Target, a chalcone isomerase domain-containing protein from Gammaproteobacteria: MKYLPIIMALTLGGMAPSPAWSQVSFKAVGEGVMSYMFWDLYRAKLATTDGDYQAGEHPVRLTLTYLRDIEASDIVKATFDQWRHLDKAQYVSEYGDTLQGLWPDITEGDSLAFETNEQGVGTFYYNGEKLQTIEQQAFSEAFLAIWLSPNTSEPKLRQKLIGASE

Starting binder, a nanobody numbered sequentially along its chain: QVQLVETGGGLVQPGGSLKLSCAASGSDIDPDAYGWYRQAPGKQRELVATMLFSIPFYSEDSVKGRFTISRDNAKNTVYLQMNSLKPEDTAVYYCNAYDWYKSGEEYWGQGTQVTVSS

Predicted starting complex, target first:
């Protein structure tokens, strides 16, 4: 005759929260407007995990907020022209097919972000939604060089992005 | 070497229309931007319209709404459709092109005459 309800230790269970999905917490490093001749094309913002930038570090996030409508084909052409400017025409051969169909047409106010993980593998986001991960780590270096190389076509924008004073 | 050739100029009555063309030729040419400029007798050359990729820019309201810039990248050609022409549009019209790949080199055509007169 044993009639105790076994209230097994009613653990106030939830003592361990579910693991949050691993998300990198980014801090702003710097930002600037990409201007060319008569146009302001986009606002660029660079972020890292500690808010400082060192060349070649990962993770990083580059966010472009467009100030004008731009066609996807024009984004691809601009990317190729910037690689040629960097004397990296081989990137056009290597990655040109990867860029075809990658990006949508842009409407003013849209954002396009490129975010790398700790291994340097990059993912594109359109208005916060994942577009595609590019598994080739070398692509991330090639793409980011457009803004972050010392030889960028836009050295004033680079200085603002990396948090350097004028 | 990039060469620009303007065509489509001529004599037109007030209220008429013209379409200018500018063809860029040369090895490995793919200009990033085109522009149309004009120079009237006794005046400085002034911007009419320009286009970076598919993005147009028009000089002030005097031409916006009457003129339209467009391009055909397969032909490396830029156009200027000019409607409702006025005598003050009389000028030599020059095409230019800009190629970022070539360290920002700027190329100019020889110009085409547009005359708006009765």

The site combines the target's strand and loop residues M34 to L41, a loop from R68 to E71, helical residues from D74 to H85, and a loop bearing S153. All structures and binding outcomes here are computed rather than measured. Each mutant is compared with the parent sequence, the best design up to that point.

## Mutant 1: positions 55 and 57

Introduced into CDR2, I55→S and F57→Q give a severely compromised predicted affinity. In the parent, I55 rests on the target's W39, R68 and I70, and F57 on its F38 and W39. The mutant has no reliable binding pose, probably because polar side chains cover this greasy surface poorly.

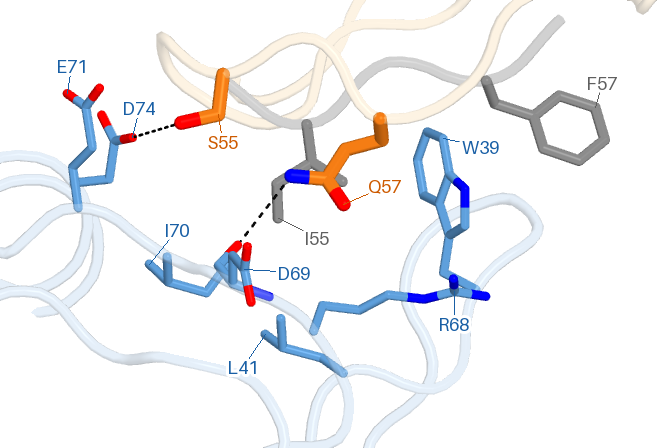
I55→S and F57→Q near target W39, R68 and I70, with old side chains gray, new ones orange and target residues blue. In every panel, a dashed line is a polar contact in that particular model; the description keeps to bonds found in a majority of the models.

## Mutant 2: positions 32, 100 and 101

Once D32→N, W100→M and Y101→F are made, the binder is predicted to grip more tightly. In CDR1, N32 gives up a salt bridge to target K77 but replaces likely repulsion from D81 with a hydrogen bond. In CDR3, M100 keeps target Y36 and releases M34. F101 leaves target R84 for D81, Q82 and S153, and its backbone hydrogen-bonds to H85. All three substitutions enter the parent sequence, sharing the credit.

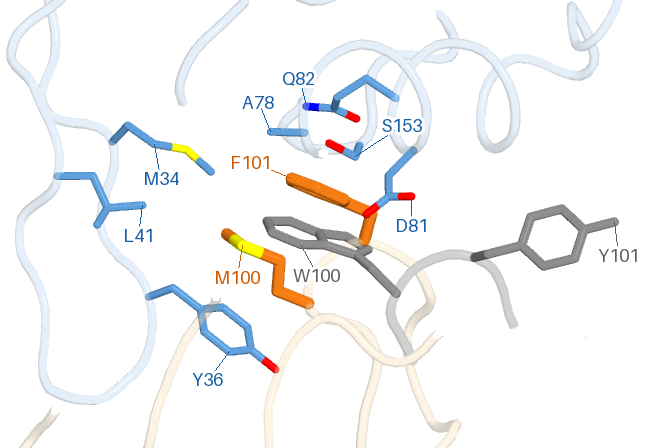
Y101→F and W100→M near target Y36, D81 and Q82, with the old binder overlaid on the new pose.

## Mutant 3: positions 55 and 101

After I55→A and F101→L, the modelled hold is far looser. A55 makes no stable contact, L101 loses target S153 and the hydrogen bond to H85, and the pose shifts. Both replacements are hydrophobic but smaller, suggesting that size also matters.

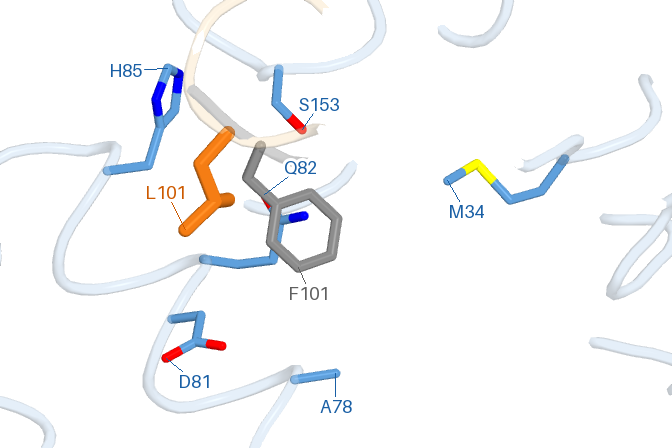
F101→L near target D81, Q82, H85 and S153.

## Mutant 4: positions 100 and 101

The M100→E, F101→Q variant is predicted to perform much worse than the parent. E100 abandons target Y36 and brushes the helix near acidic D81. Q101 exchanges the ring's broad contacts for packing and a hydrogen bond with target R84, apparently a poor trade.

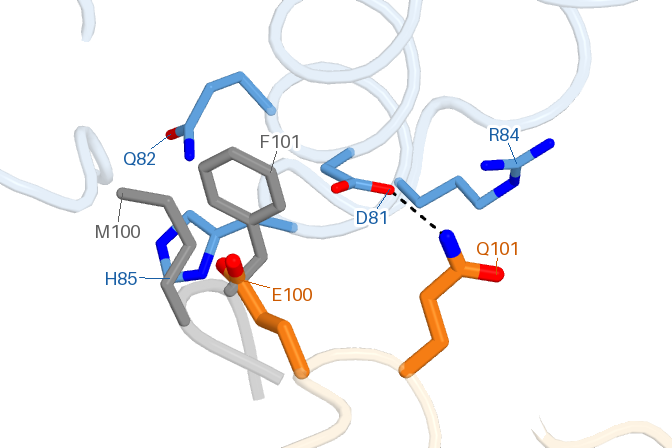
F101→Q and M100→E near target D81 and R84, with the old binder overlaid on the new pose.

## Mutant 5: positions 52 and 55

Computed affinity following L52→E and I55→E turns out far lower, with no dependable pose. L52 lies against target W39 and L41, beside the patch I55 covers. Burying carboxylates here, near the target's acidic E71 and D74, is probably costly.

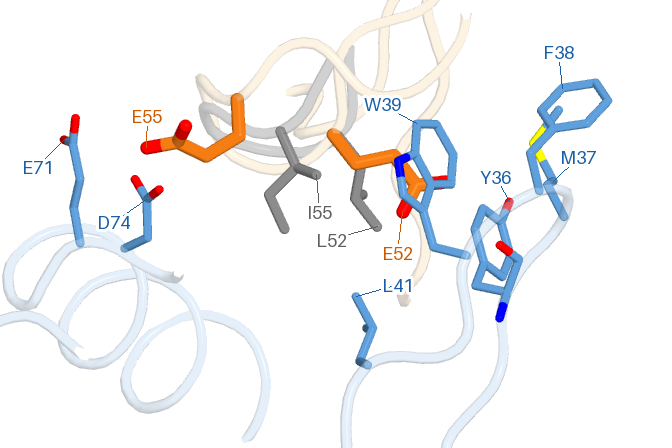
I55→E and L52→E near target W39, L41 and D74, with the variant overlaid on the earlier pose.

## Mutant 6: positions 98 and 99

Introduced into CDR3, Y98→N and D99→N improve predicted affinity. Y98 lies against target Y36 and M37, whereas N98 hydrogen-bonds to Y36, which N99 also grazes. The new bond and the loss of a negative charge may both help, even as binder D30 loses its salt bridge to target K77. Both substitutions are carried forward.

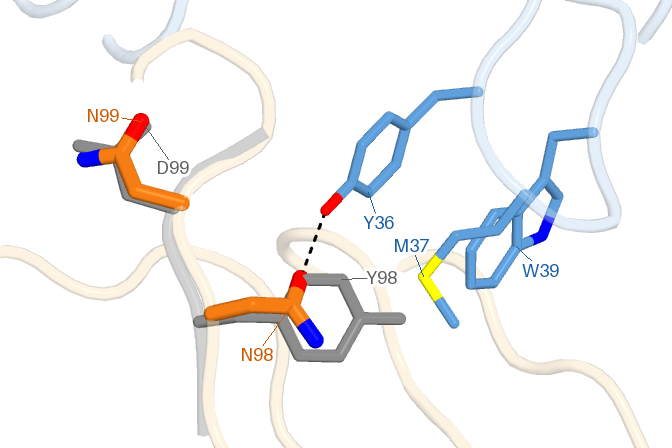
Y98→N and D99→N near target Y36 and M37.

## Mutant 7: positions 52, 100 and 101

Once L52→I, M100→F and F101→W are made, the expected grip is much looser. I52 loses target L41, which F100 picks up along with M34. W101 also reaches M34 but loses S153 and the hydrogen bond to H85. The larger rings may spoil the fit.

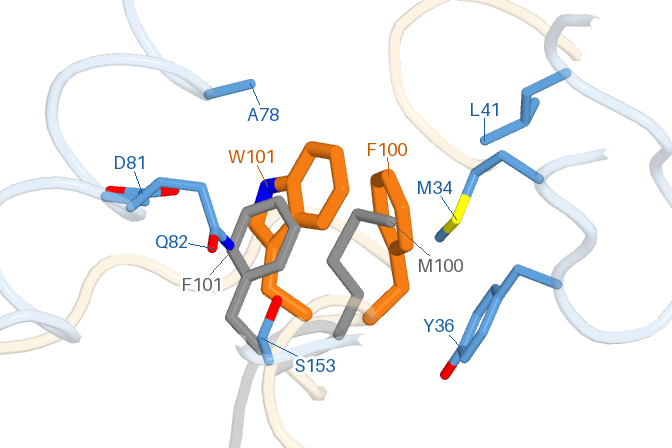
F101→W and M100→F near target M34, Y36 and L41.

## Mutant 8: positions 55 and 57

After I55→L and F57→L, the binder is predicted to hold on more tightly. L57 keeps target W39 and trades F38 for R68. L55 only skims the target around I70, where isoleucine sits firmly. Both remain sizeable and hydrophobic, but the contacts do not clearly explain the gain. This becomes the parent sequence.

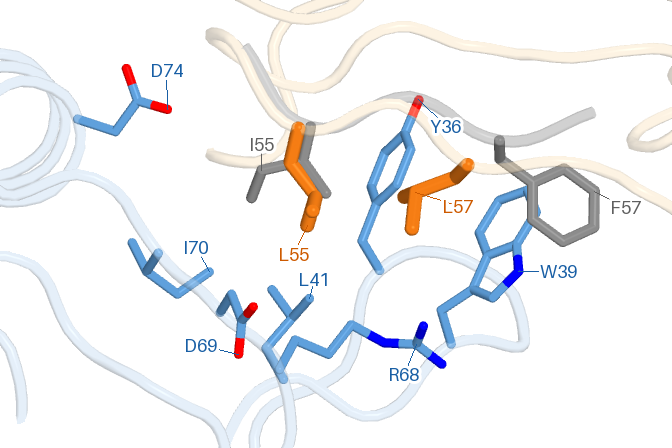
I55→L and F57→L near target W39, R68 and I70.

## Mutant 9: positions 52 and 53

The L52→F, F53→L variant performs far worse in the prediction. F52 meets target Y36 and L41 just as leucine does. F53 spans the target's D74, K77 and A78, but L53 misses A78, and binder N98 loses its hydrogen bond to target Y36. A flat ring may cover the helix better.

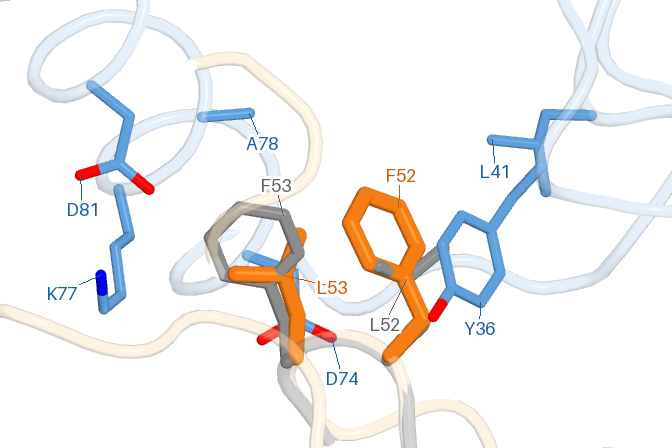
F53→L and L52→F near target Y36, K77 and A78.

## Mutant 10: positions 32, 53 and 57

Predicted affinity following N32→H, F53→M and L57→Y is much lower. H32 still hydrogen-bonds to target D81, M53 loses K77, and Y57 swaps R68 for F38. Incomplete coverage of the helix is again a possible cause.

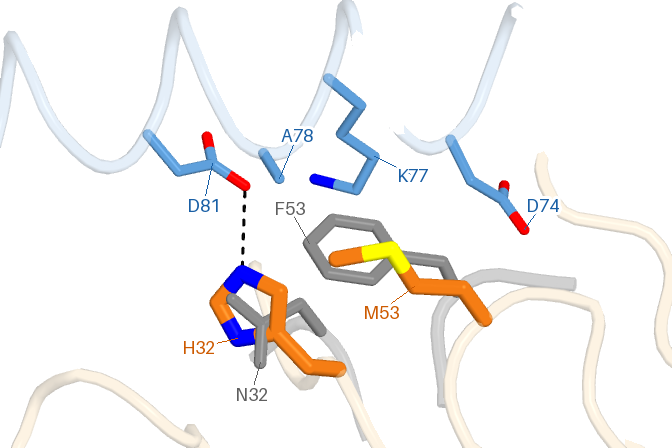
F53→M and N32→H near target D74, K77 and D81.

## Mutant 11: positions 50 and 57

Introduced into CDR2, T50→H and L57→F compromise modelled affinity. T50 touches target W39; H50 adds M37 and a hydrogen bond to Y36, while F57 adds L41. However, binder A33 loses target Y36 and framework L47 loses M37 and F38. The extra bulk may displace these neighbours.

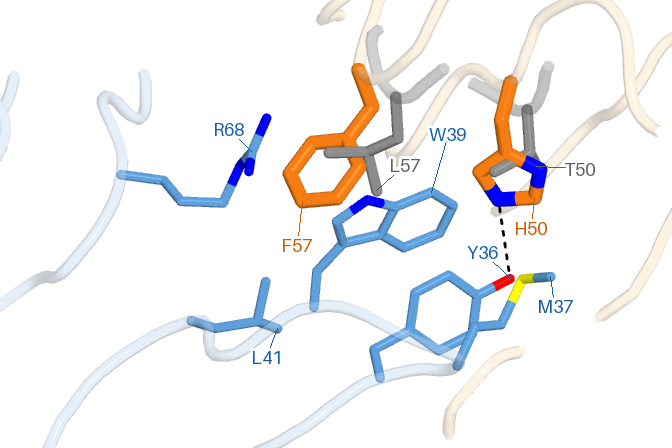
L57→F and T50→H near target Y36, W39 and L41.

## Mutant 12: positions 53 and 54

Once F53→R and S54→Y are made, the predicted grip is far looser and no convincing pose emerges. The parent's small S54 hydrogen-bonds to target E71 and D74, a geometry tyrosine is unlikely to reproduce. Arginine would also bring positive charge near target K77.

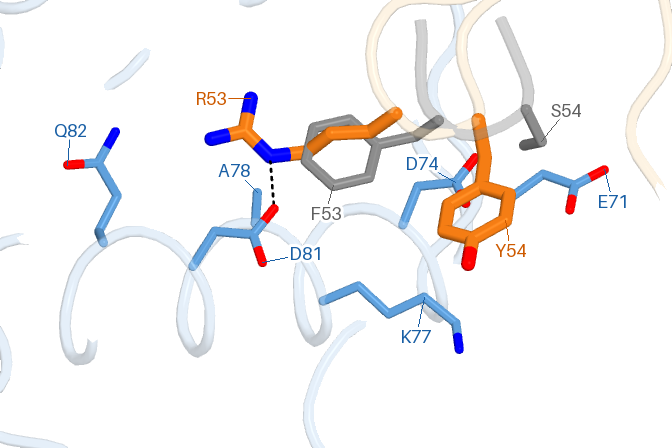
F53→R and S54→Y near target E71, D74 and K77.

## Mutant 13: positions 57 and 58

After L57→I and Y58→R, the computed hold is much weaker. I57 trades target R68 for Y36, and position 58's light touch moves from W39 to M37. Binder L47 loses target M37, F38 and W39, which may explain the drop.

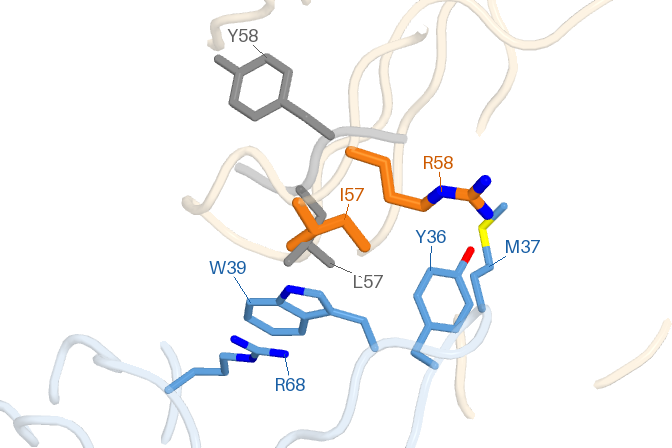
L57→I and Y58→R near target M37, W39 and R68.

## Mutant 14: positions 50 and 100

The T50→A, M100→V variant is expected to perform far worse. V100 still reaches target Y36, but A50 hardly meets W39, and binder L47 loses target M37 and F38. Shorter side chains may leave gaps.

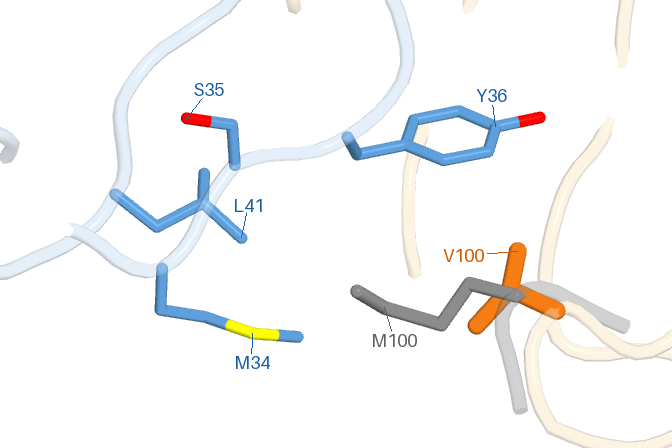
M100→V near target M34, Y36 and L41.

## Mutant 15: positions 32, 53 and 59

Modelled affinity following N32→R, F53→R and S59→Y is far lower, and the pose is uncertain. In the parent, S59 only grazes target F38 and W39, while N32 and F53 engage the helix. Two long cations may fit poorly near target K77, despite the neighbouring acids.

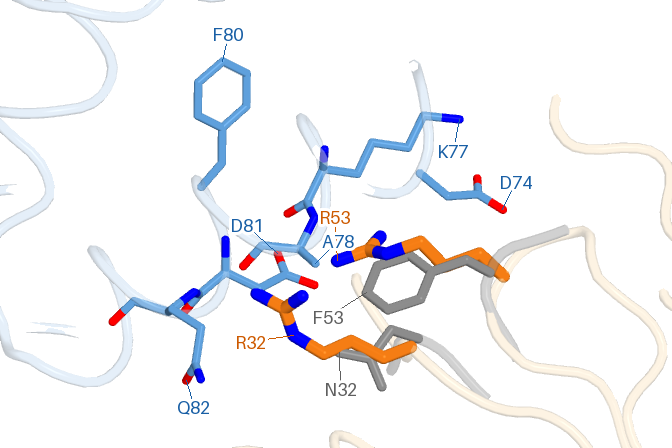
F53→R and N32→R near target K77 and D81, with the variant overlaid on the earlier pose.

## Mutant 16: positions 29 and 102

Introduced into CDR1 and CDR3, I29→F and K102→N roughly conserve predicted affinity. Neither position has a lasting target contact before or after, which probably explains the tolerance. The parent sequence stays.

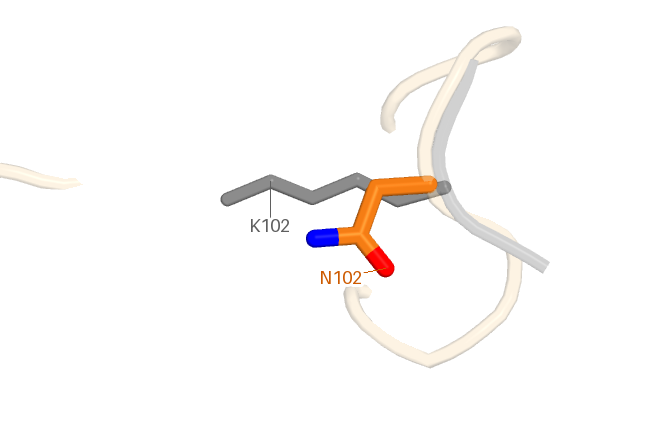
K102→N, with no target residue near enough to be drawn.

## Mutant 17: positions 32 and 58

Once N32→Y and Y58→L are made, the binder is predicted to grip far more loosely. L58 brushes target W39 as before, but Y32 loses the hydrogen bond to D81. Binder M100 also loses target Y36, and F101 loses A78 and its bond to H85, suggesting that the disturbance spreads to CDR3.

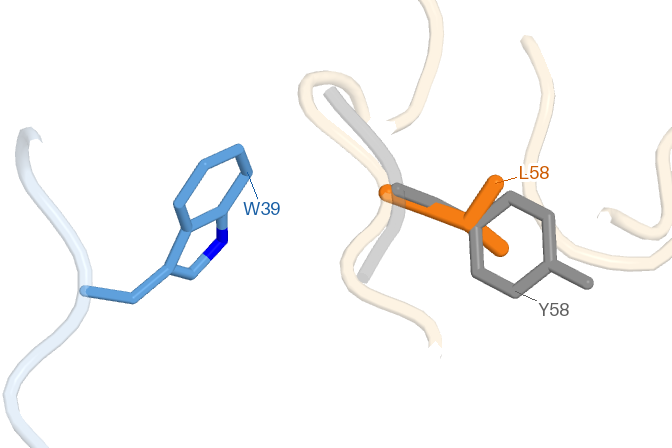
Y58→L near target W39.

## The resulting design

Mutant 8 is the best overall, with a confidently modelled interface and far stronger predicted binding than the start. It carries D32→N, I55→L, F57→L, Y98→N, D99→N, W100→M and Y101→F.

Final sequence: QVQLVETGGGLVQPGGSLKLSCAASGSDIDPNAYGWYRQAPGKQRELVATMLFSLPLYSEDSVKGRFTISRDNAKNTVYLQMNSLKPEDTAVYYCNANNMFKSGEEYWGQGTQVTVSS

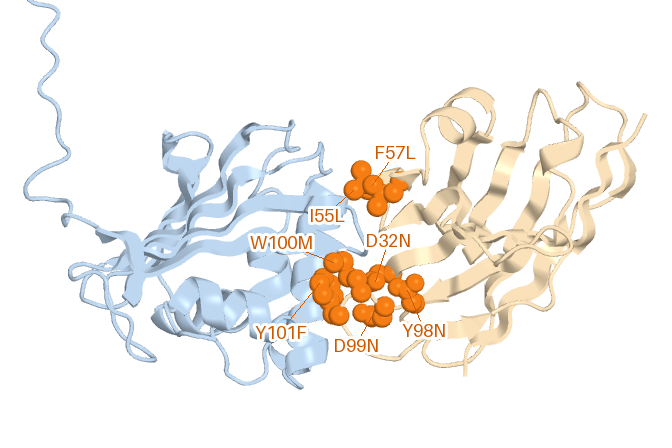
The final complex, with the target pale blue, the binder pale orange and side chains that differ from the start as orange spheres.

Because substitutions always come in groups, preferences at single positions are inferences. Over the target's Y36 to L41 stretch, the predictions favor moderately sized, mostly hydrophobic binder residues: L47, T50, L52, L57 and M100, with leucine nearby at 55 and N98 hydrogen-bonding to target Y36. Along the helix, they favor phenylalanines at binder positions 53 and 101, with compact, neutral hydrogen-bonding partners: S54 for the target's E71 and D74, and N32 for its D81.

The predictions disfavor charged or very small side chains at the hydrophobic positions, replacement of either phenylalanine, and extra bulk at binder positions 32, 50 and 54. Additional contacts seem to offer little when they cost the binder its packing elsewhere, particularly that of L47 against the target's M37, F38 and W39.